Scientist: The target is an Archaeoglobaceae acetyltransferase, annotated as including an N-acetylase of ribosomal protein. Its sequence: MFSLEEITIRKASLEDYTEEKYEFIYNWMSQVADYLYFTPKRERMEKDRIRFLASLESNLTVVAVTNDGKVVGQCQLFKSDSPKLSHVAKVGIAVAPSYWRKGIGTALLRKIEEIAKSEGIIKIEAEVIAPNTAALNLFKKNGYHQEGRRLKKFNFKGSLVDEIEFGKFL

The starting nanobody, numbered sequentially: QVQLVESGGGLVQAGGSLRLSCAASGITFEYSTMAWYRQDPGKQRALVARIGVYGKTKYDDSVKGRFTISRDNAKNTVHLQMNSLKPEDTAVYYCNARDLLKAKQYWGQGTQVTVSS

Predicted structure:
Amino acid sequence: MFSLEEITIRKASLEDYTEEKYEFIYNWMSQVADYLYFTPKRERMEKDRIRFLASLESNLTVVAVTNDGKVVGQCQLFKSDSPKLSHVAKVGIAVAPSYWRKGIGTALLRKIEEIAKSEGIIKIEAEVIAPNTAALNLFKKNGYHQEGRRLKKFNFKGSLVDEIEFGKFL
Amino acid sequence: QVQLVESGGGLVQAGGSLRLSCAASGITFEYSTMAWYRQDPGKQRALVARIGVYGKTKYDDSVKGRFTISRDNAKNTVHLQMNSLKPEDTAVYYCNARDLLKAKQYWGQGTQVTVSS
Repeated sequence: MFSLEEITIRKASLEDYTEEKYEFIYNWMSQVADYLYFTPKRERMEKDRIRFLASLESNLTVVAVTNDGKVVGQCQLFKSDSPKLSHVAKVGIAVAPSYWRKGIGTALLRKIEEIAKSEGIIKIEAEVIAPNTAALNLFKKNGYHQEGRRLKKFNFKGSLVDEIEFGKFL
Repeated sequence: QVQLVESGGGLVQAGGSLRLSCAASGITFEYSTMAWYRQDPGKQRALVARIGVYGKTKYDDSVKGRFTISRDNAKNTVHLQMNSLKPEDTAVYYCNARDLLKAKQYWGQGTQVTVSS
């Protein structure tokens, strides 16, 4: 059983996403791919790594890192180009399945919310498909309130499912 | 080995122009974010301008409209065109490269820009 003393929650750096470390992330993301809008494909792995590394320049990113340098969770904020939406960001979060139920998701959210507030973000939004009960509970537990539901938006294993829309004011 | 070599600094009167250049070797230039930072005595380096792999730029508010960053992937160079220079632009300017393929960051040695009244 892991403790949070073995996991560091901090801003991401370039060195977190070397080829070997990113392959580790890509592999555990494949284990939860049915719940993600992103579908890992081995032939795209290096291209996806480069795009993700480039995204660090504009997207606030927080990682959960083991003592041996493996990223076992990550959380990223996405902002619109519109100045009318400059106060809002959407959050994406994923935790390696073998590290679930250890408080890592909550720790990632708390850290990214703290930094986002200091950078002038007023509201964080999250989109979660209805079958993803772990993510639904994570957001509810962390003070996010349901703001909407988009019917049959997501194809989950061949069935159309709803998307739950959350919001939290910082 | 990685080298970032700045050039184009010097002494210039207020209102004048300088063009800084940074020649890069040993990095994956087409997959690097390139930037110019400045350092004032006793302070941390601060971003002046950045240009991404796909050409998207970002500028510090104090230089917008006066400075232009550009890159030439064929020559492995990045440039900072500095127009309408002010005495407060005086600083050491550093070339910076974030090589996304290698997941590493590199710095040049710096070039002095001095703007006299």

Colleague: All structures and binding effects here are computed predictions, with nothing measured.

Scientist: The first round is L101P, in the binder's CDR3. Does it make a better predicted binder?

Colleague: L101 has no contacts to compare, since the starting design cannot be placed reliably. Yes, a far better one, which becomes the working design. P101 rests against target I50, and its backbone hydrogen-bonds to target R49. Proline's ring may steady the loop in a shape that fits.

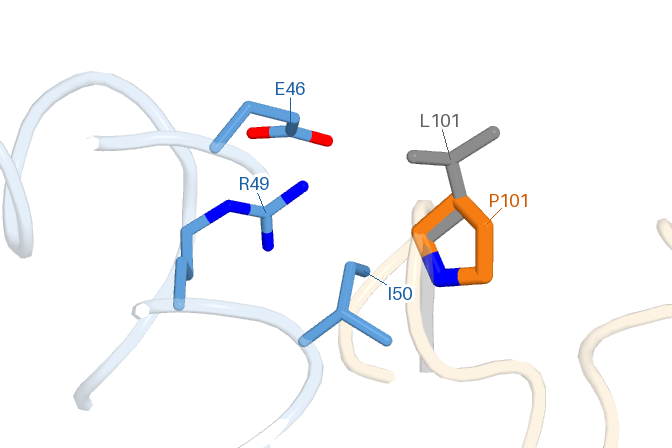
L101P beside target E46, R49 and I50, with the old side chain gray, the new one orange and target residues blue. Only one of the repeated predictions is pictured each time, with dashes for its possible hydrogen bonds; the text goes by what most predictions agree on, which may be fewer bonds.

Scientist: Next come R98F, L100I and K104R in CDR3. R98 contacts target L14 and forms a salt bridge with E57, L100 meets target I50, L53 and A54, and K104 grazes L14. Would you expect a looser hold?

Colleague: Yes, much looser, so we discard them. No reliable binding position remains. Removing the charge that pairs with E57 could contribute, but the three effects cannot be separated.

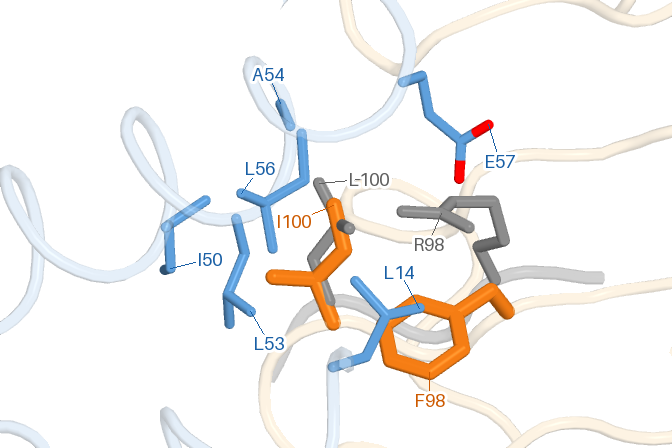
L100I and R98F near target L14, I50, L53, A54 and E57.

Scientist: If I introduce only R98L, replacing the arginine that touches target L14 and E57, does predicted binding go down?

Colleague: Yes, sharply, so R98 stays. Leucine keeps L14 but cannot form the salt bridge, which apparently matters in this design. Binder L100 also loses target I50 and A103 loses target T18, although binder Y31 picks up I50.

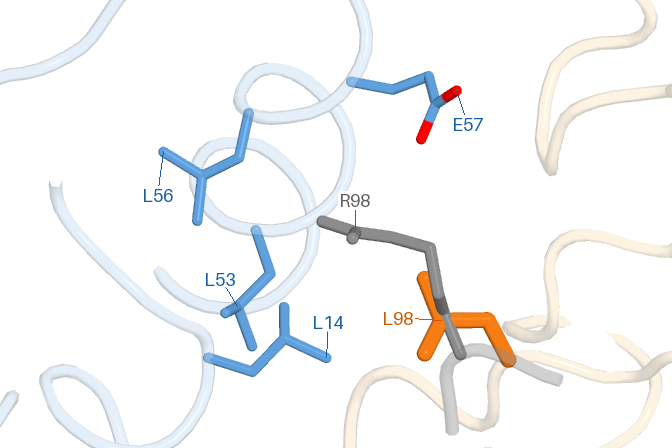
R98L near target L14, L53 and E57.

Scientist: Would A103L be a predicted gain or loss? That CDR3 alanine touches target T18 and L53.

Colleague: Neither, so we keep alanine. Leucine reaches the same pair. Binder Y31, V53 and Y54 gain contacts while R50, R98 and L100 lose some, perhaps an even trade.

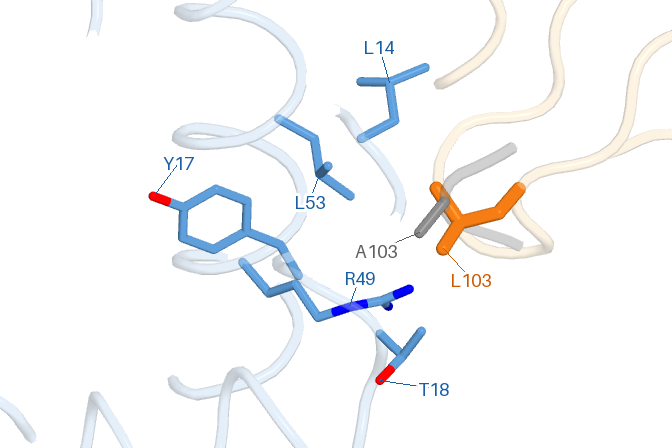
A103L near target L14, T18 and L53.

Scientist: Now R50D in CDR2, with R98L and Q105H in CDR3. Both arginines form salt bridges with target E57, and Q105 brushes target L14. Is this a better binder in the model?

Colleague: No, a far worse one, and we drop it. L98 retains L14, but D50 and H105 make no lasting contact. Both salt bridges disappear, and aspartate may repel E57. R98L is already costly alone, so the others' shares are unclear.

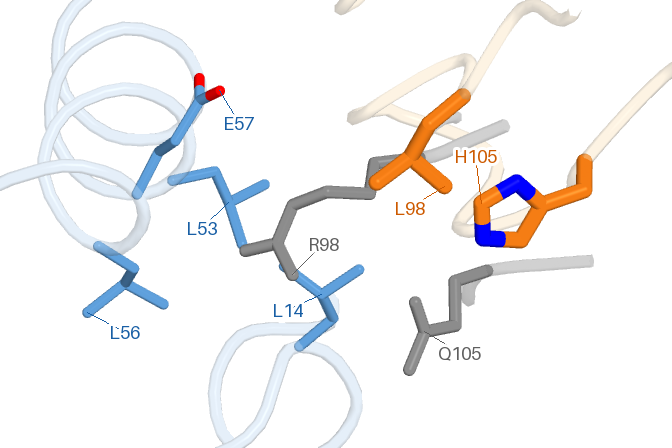
R98L and Q105H near target L14, L53 and E57.

Scientist: Would you expect L100F to loosen the hold? That leucine lies against target I50, L53 and A54.

Colleague: No, it is predicted to tighten it, and joins the working design. F100 contacts target L14, L53 and A54, with a backbone hydrogen bond to R49. The broad ring probably covers this hydrophobic helical surface better, even though binder R98 loses its salt bridge to E57.

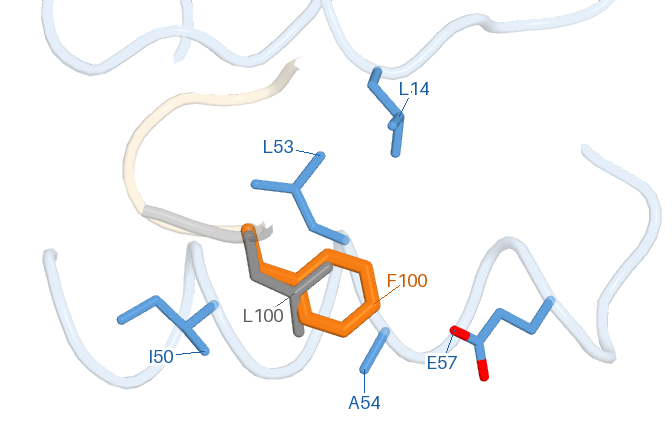
L100F among target L14, I50, L53, A54 and E57.

Scientist: Suppose I combine V53I in CDR2 with R98L and A103I. V53 has no stable contact, R98 now touches just target L14, and A103 just target T18. Does predicted binding drop?

Colleague: No, it rises, and all three carry forward. Binder I53 reaches target A54, L98 keeps L14, and I103 spans L14, T18 and L53. Binder Y31 gains I50, while F100 gains E57 but loses its hydrogen bond. R98L may be tolerable now because the salt bridge is already gone, though this round cannot divide the credit.

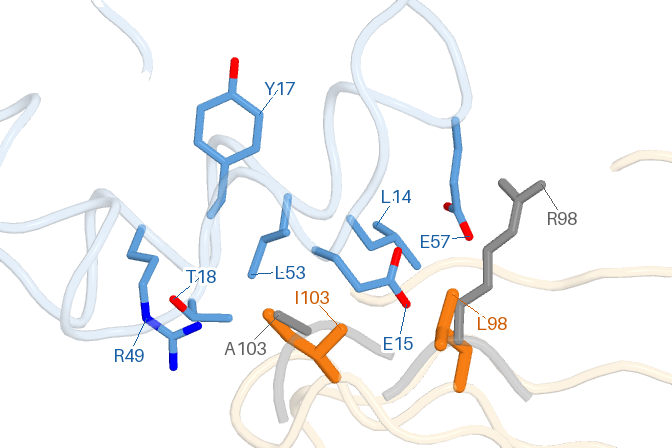
A103I and R98L near target L14, T18, L53 and E57.

Scientist: What about T33L in CDR1, with G52F and I53L in CDR2? T33 hydrogen-bonds to target E57, G52 skims it, and I53 contacts target A54. A predicted gain or loss?

Colleague: A loss, so the working design stands. L33 hardly reaches E57, F52 leans on it, and binder L53 keeps A54. Binder R50 regains its salt bridge, while F100 loses E57. Removing threonine's hydroxyl from beside a carboxylate is a plausible cost, but it is not isolated.

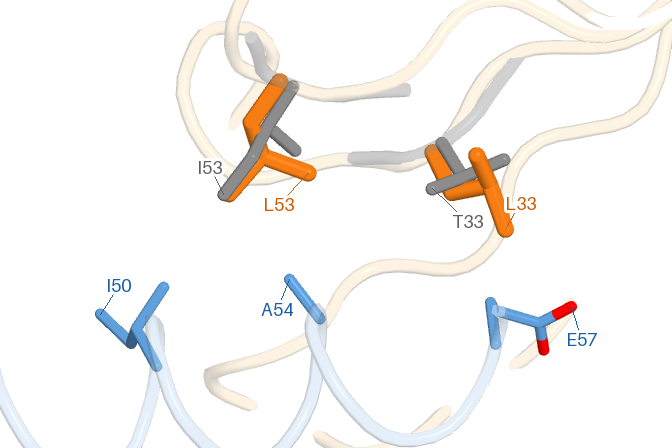
I53L and T33L near target I50, A54 and E57.

Scientist: Does P101F improve predicted binding? The proline has its contact with target I50 and backbone bond to R49.

Colleague: No, it worsens it, and proline stays. F101 keeps both and adds target E46, so contacts don't explain the result. Since proline outperforms both leucine and phenylalanine, its backbone constraint may be what matters.

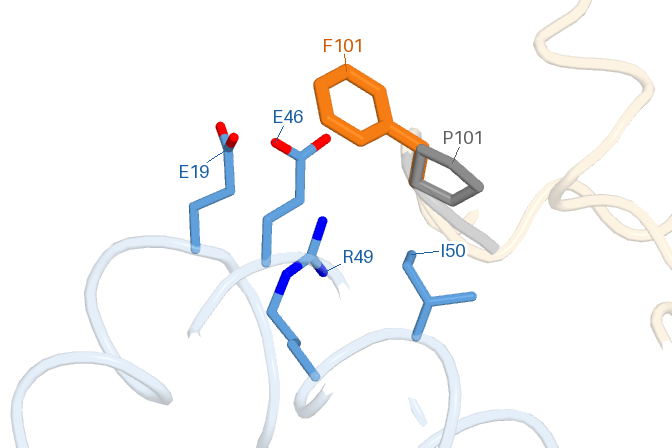
P101F beside target E46, R49 and I50.

Scientist: Would you expect Y54F to weaken the hold? This CDR2 tyrosine only grazes target R51.

Colleague: No, the modelled hold is about unchanged, and we retain tyrosine. F54 sits more closely against R51, while binder F100 loses target L14. The hydroxyl seems to contribute little.

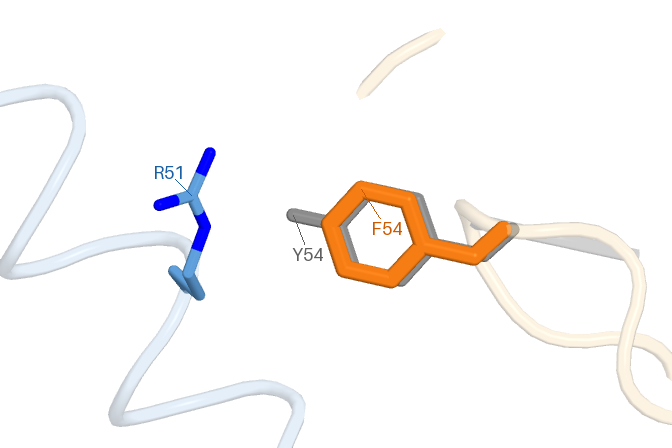
Y54F beside target R51.

Scientist: If I introduce Y31M, where the CDR1 tyrosine rests on target I50, does predicted binding fall?

Colleague: No, it holds roughly steady, so Y31 remains. Methionine also contacts I50, and binder F100 trades target L14 for I50. A flexible nonpolar chain apparently serves as well as a ring here.

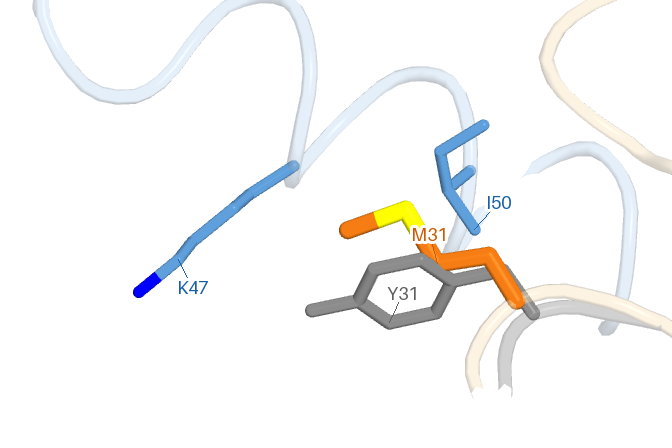
Y31M near target K47 and I50.

Scientist: Take G52H, L98Y and I103V together. G52 skims target E57, L98 contacts target L14, and I103 covers L14, T18 and L53. Would that be a gain or a loss?

Colleague: A large predicted loss, so none is kept. The model no longer places the binder confidently. Added bulk at 52 or 98, or reduced reach at 103, could be responsible.

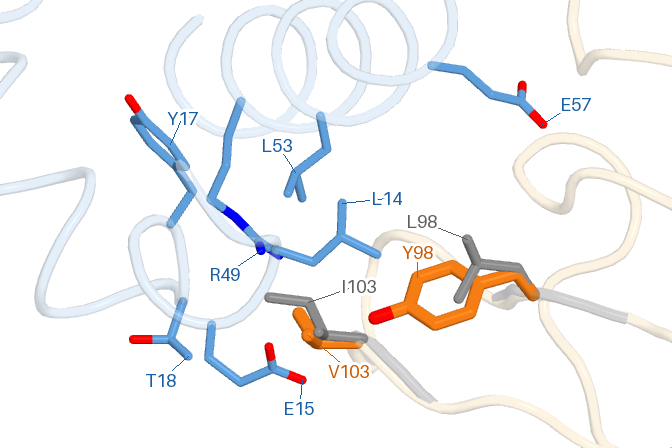
I103V and L98Y near target L14, T18, L53 and E57.

Scientist: K56, in CDR2, forms a salt bridge with target D81. Does K56R make a better predicted binder?

Colleague: No, it's much the same, and lysine stays. Arginine forms the same bridge, suggesting that either positive side chain suits this loop aspartate.

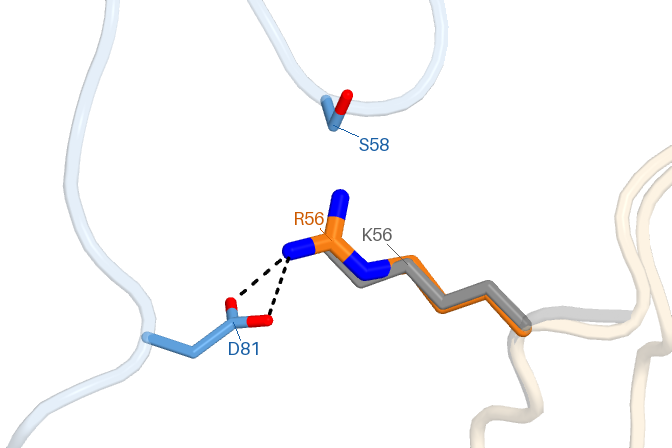
K56R near target S58 and D81.

Scientist: Would you expect I53V to loosen the hold, with the isoleucine currently against target A54?

Colleague: Yes, it loosens in the prediction, so we keep isoleucine. Valine still touches A54, but with one carbon fewer it probably fits less snugly. This reversal supports a contribution from V53I in the earlier trio.

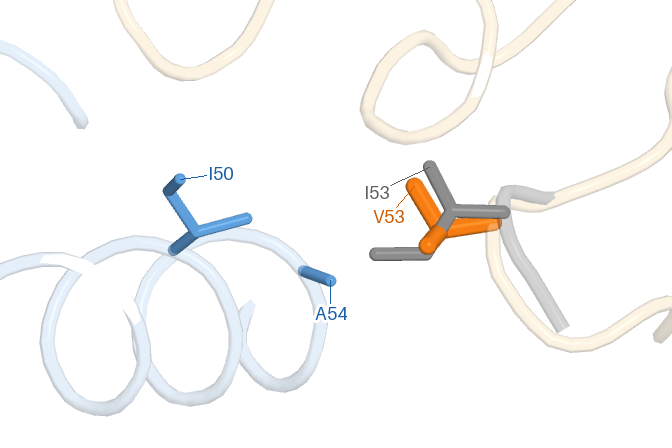
I53V near target I50 and A54.

Scientist: If I put in I103W, replacing the side chain that spans target L14, T18 and L53, does predicted binding decline?

Colleague: Yes, steeply, and I103 stays. No dependable binding position emerges. Tryptophan is probably too bulky for a space that accommodates alanine, leucine or isoleucine.

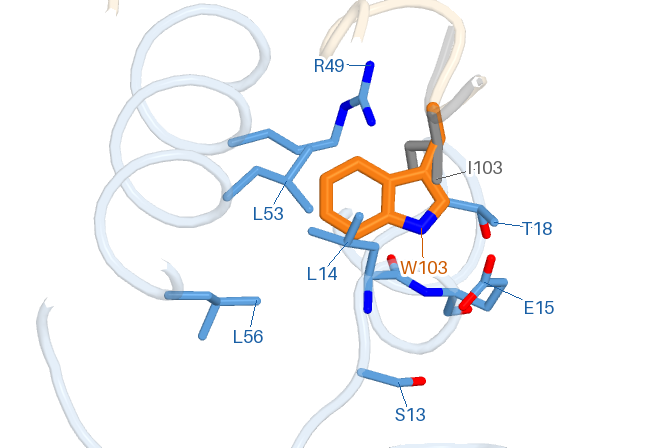
I103W laid onto the earlier design's pose, near target L14, T18, R49 and L53.

Scientist: And F100K, where the ring contacts target L14, L53, A54 and E57? A predicted gain or loss?

Colleague: A large loss, so we keep phenylalanine. Lysine touches L53 and forms a salt bridge with E57, and binder Y54 gains target A54, but position 100 gives up L14 and A54. The new ion pair apparently cannot replace that hydrophobic coverage.

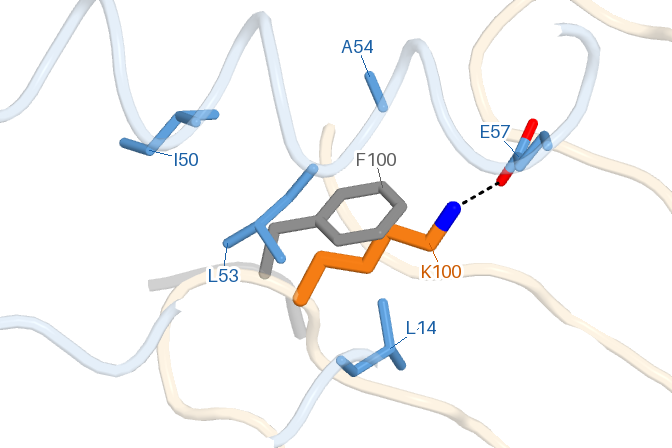
F100K among target L14, L53, A54 and E57.

Scientist: Which design is best overall?

Colleague: The one carrying V53I, R98L, L100F, P101 in place of leucine, and A103I. It is predicted to bind far better than the start, with a confidently modelled interface: QVQLVESGGGLVQAGGSLRLSCAASGITFEYSTMAWYRQDPGKQRALVARIGIYGKTKYDDSVKGRFTISRDNAKNTVHLQMNSLKPEDTAVYYCNALDFPKIKQYWGQGTQVTVSS

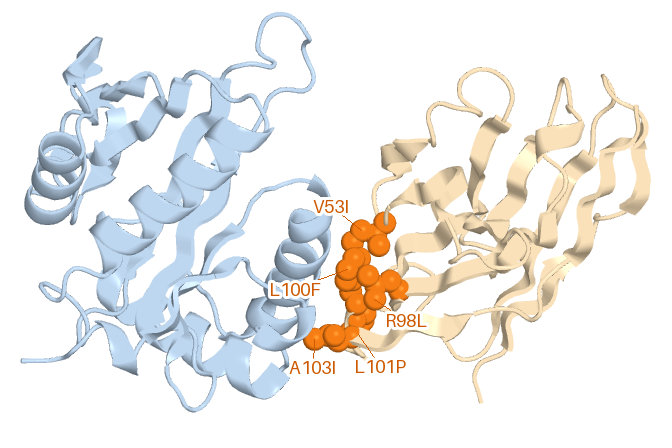
The final complex, with the target pale blue, the binder pale orange and side chains that differ from the start as orange spheres.

Scientist: So what does this target want from a binder?

Colleague: The predictions favor hydrophobic coverage of its helical surface at L14, I50, L53 and A54, mostly from CDR3. That means phenylalanine at binder position 100, proline at 101 with its backbone bond to target R49, and aliphatic side chains such as L98 and I103. Isoleucine at binder 53 suits target A54, and tyrosine or methionine at 31 suits I50. The polar contacts come from binder T33, hydrogen-bonding to target E57, and lysine or arginine at 56, pairing with D81.

They disfavor lysine at binder 100, tryptophan at 103, replacing P101 with leucine or phenylalanine, shortening I53, and removing R98 while it still forms its salt bridge to target E57.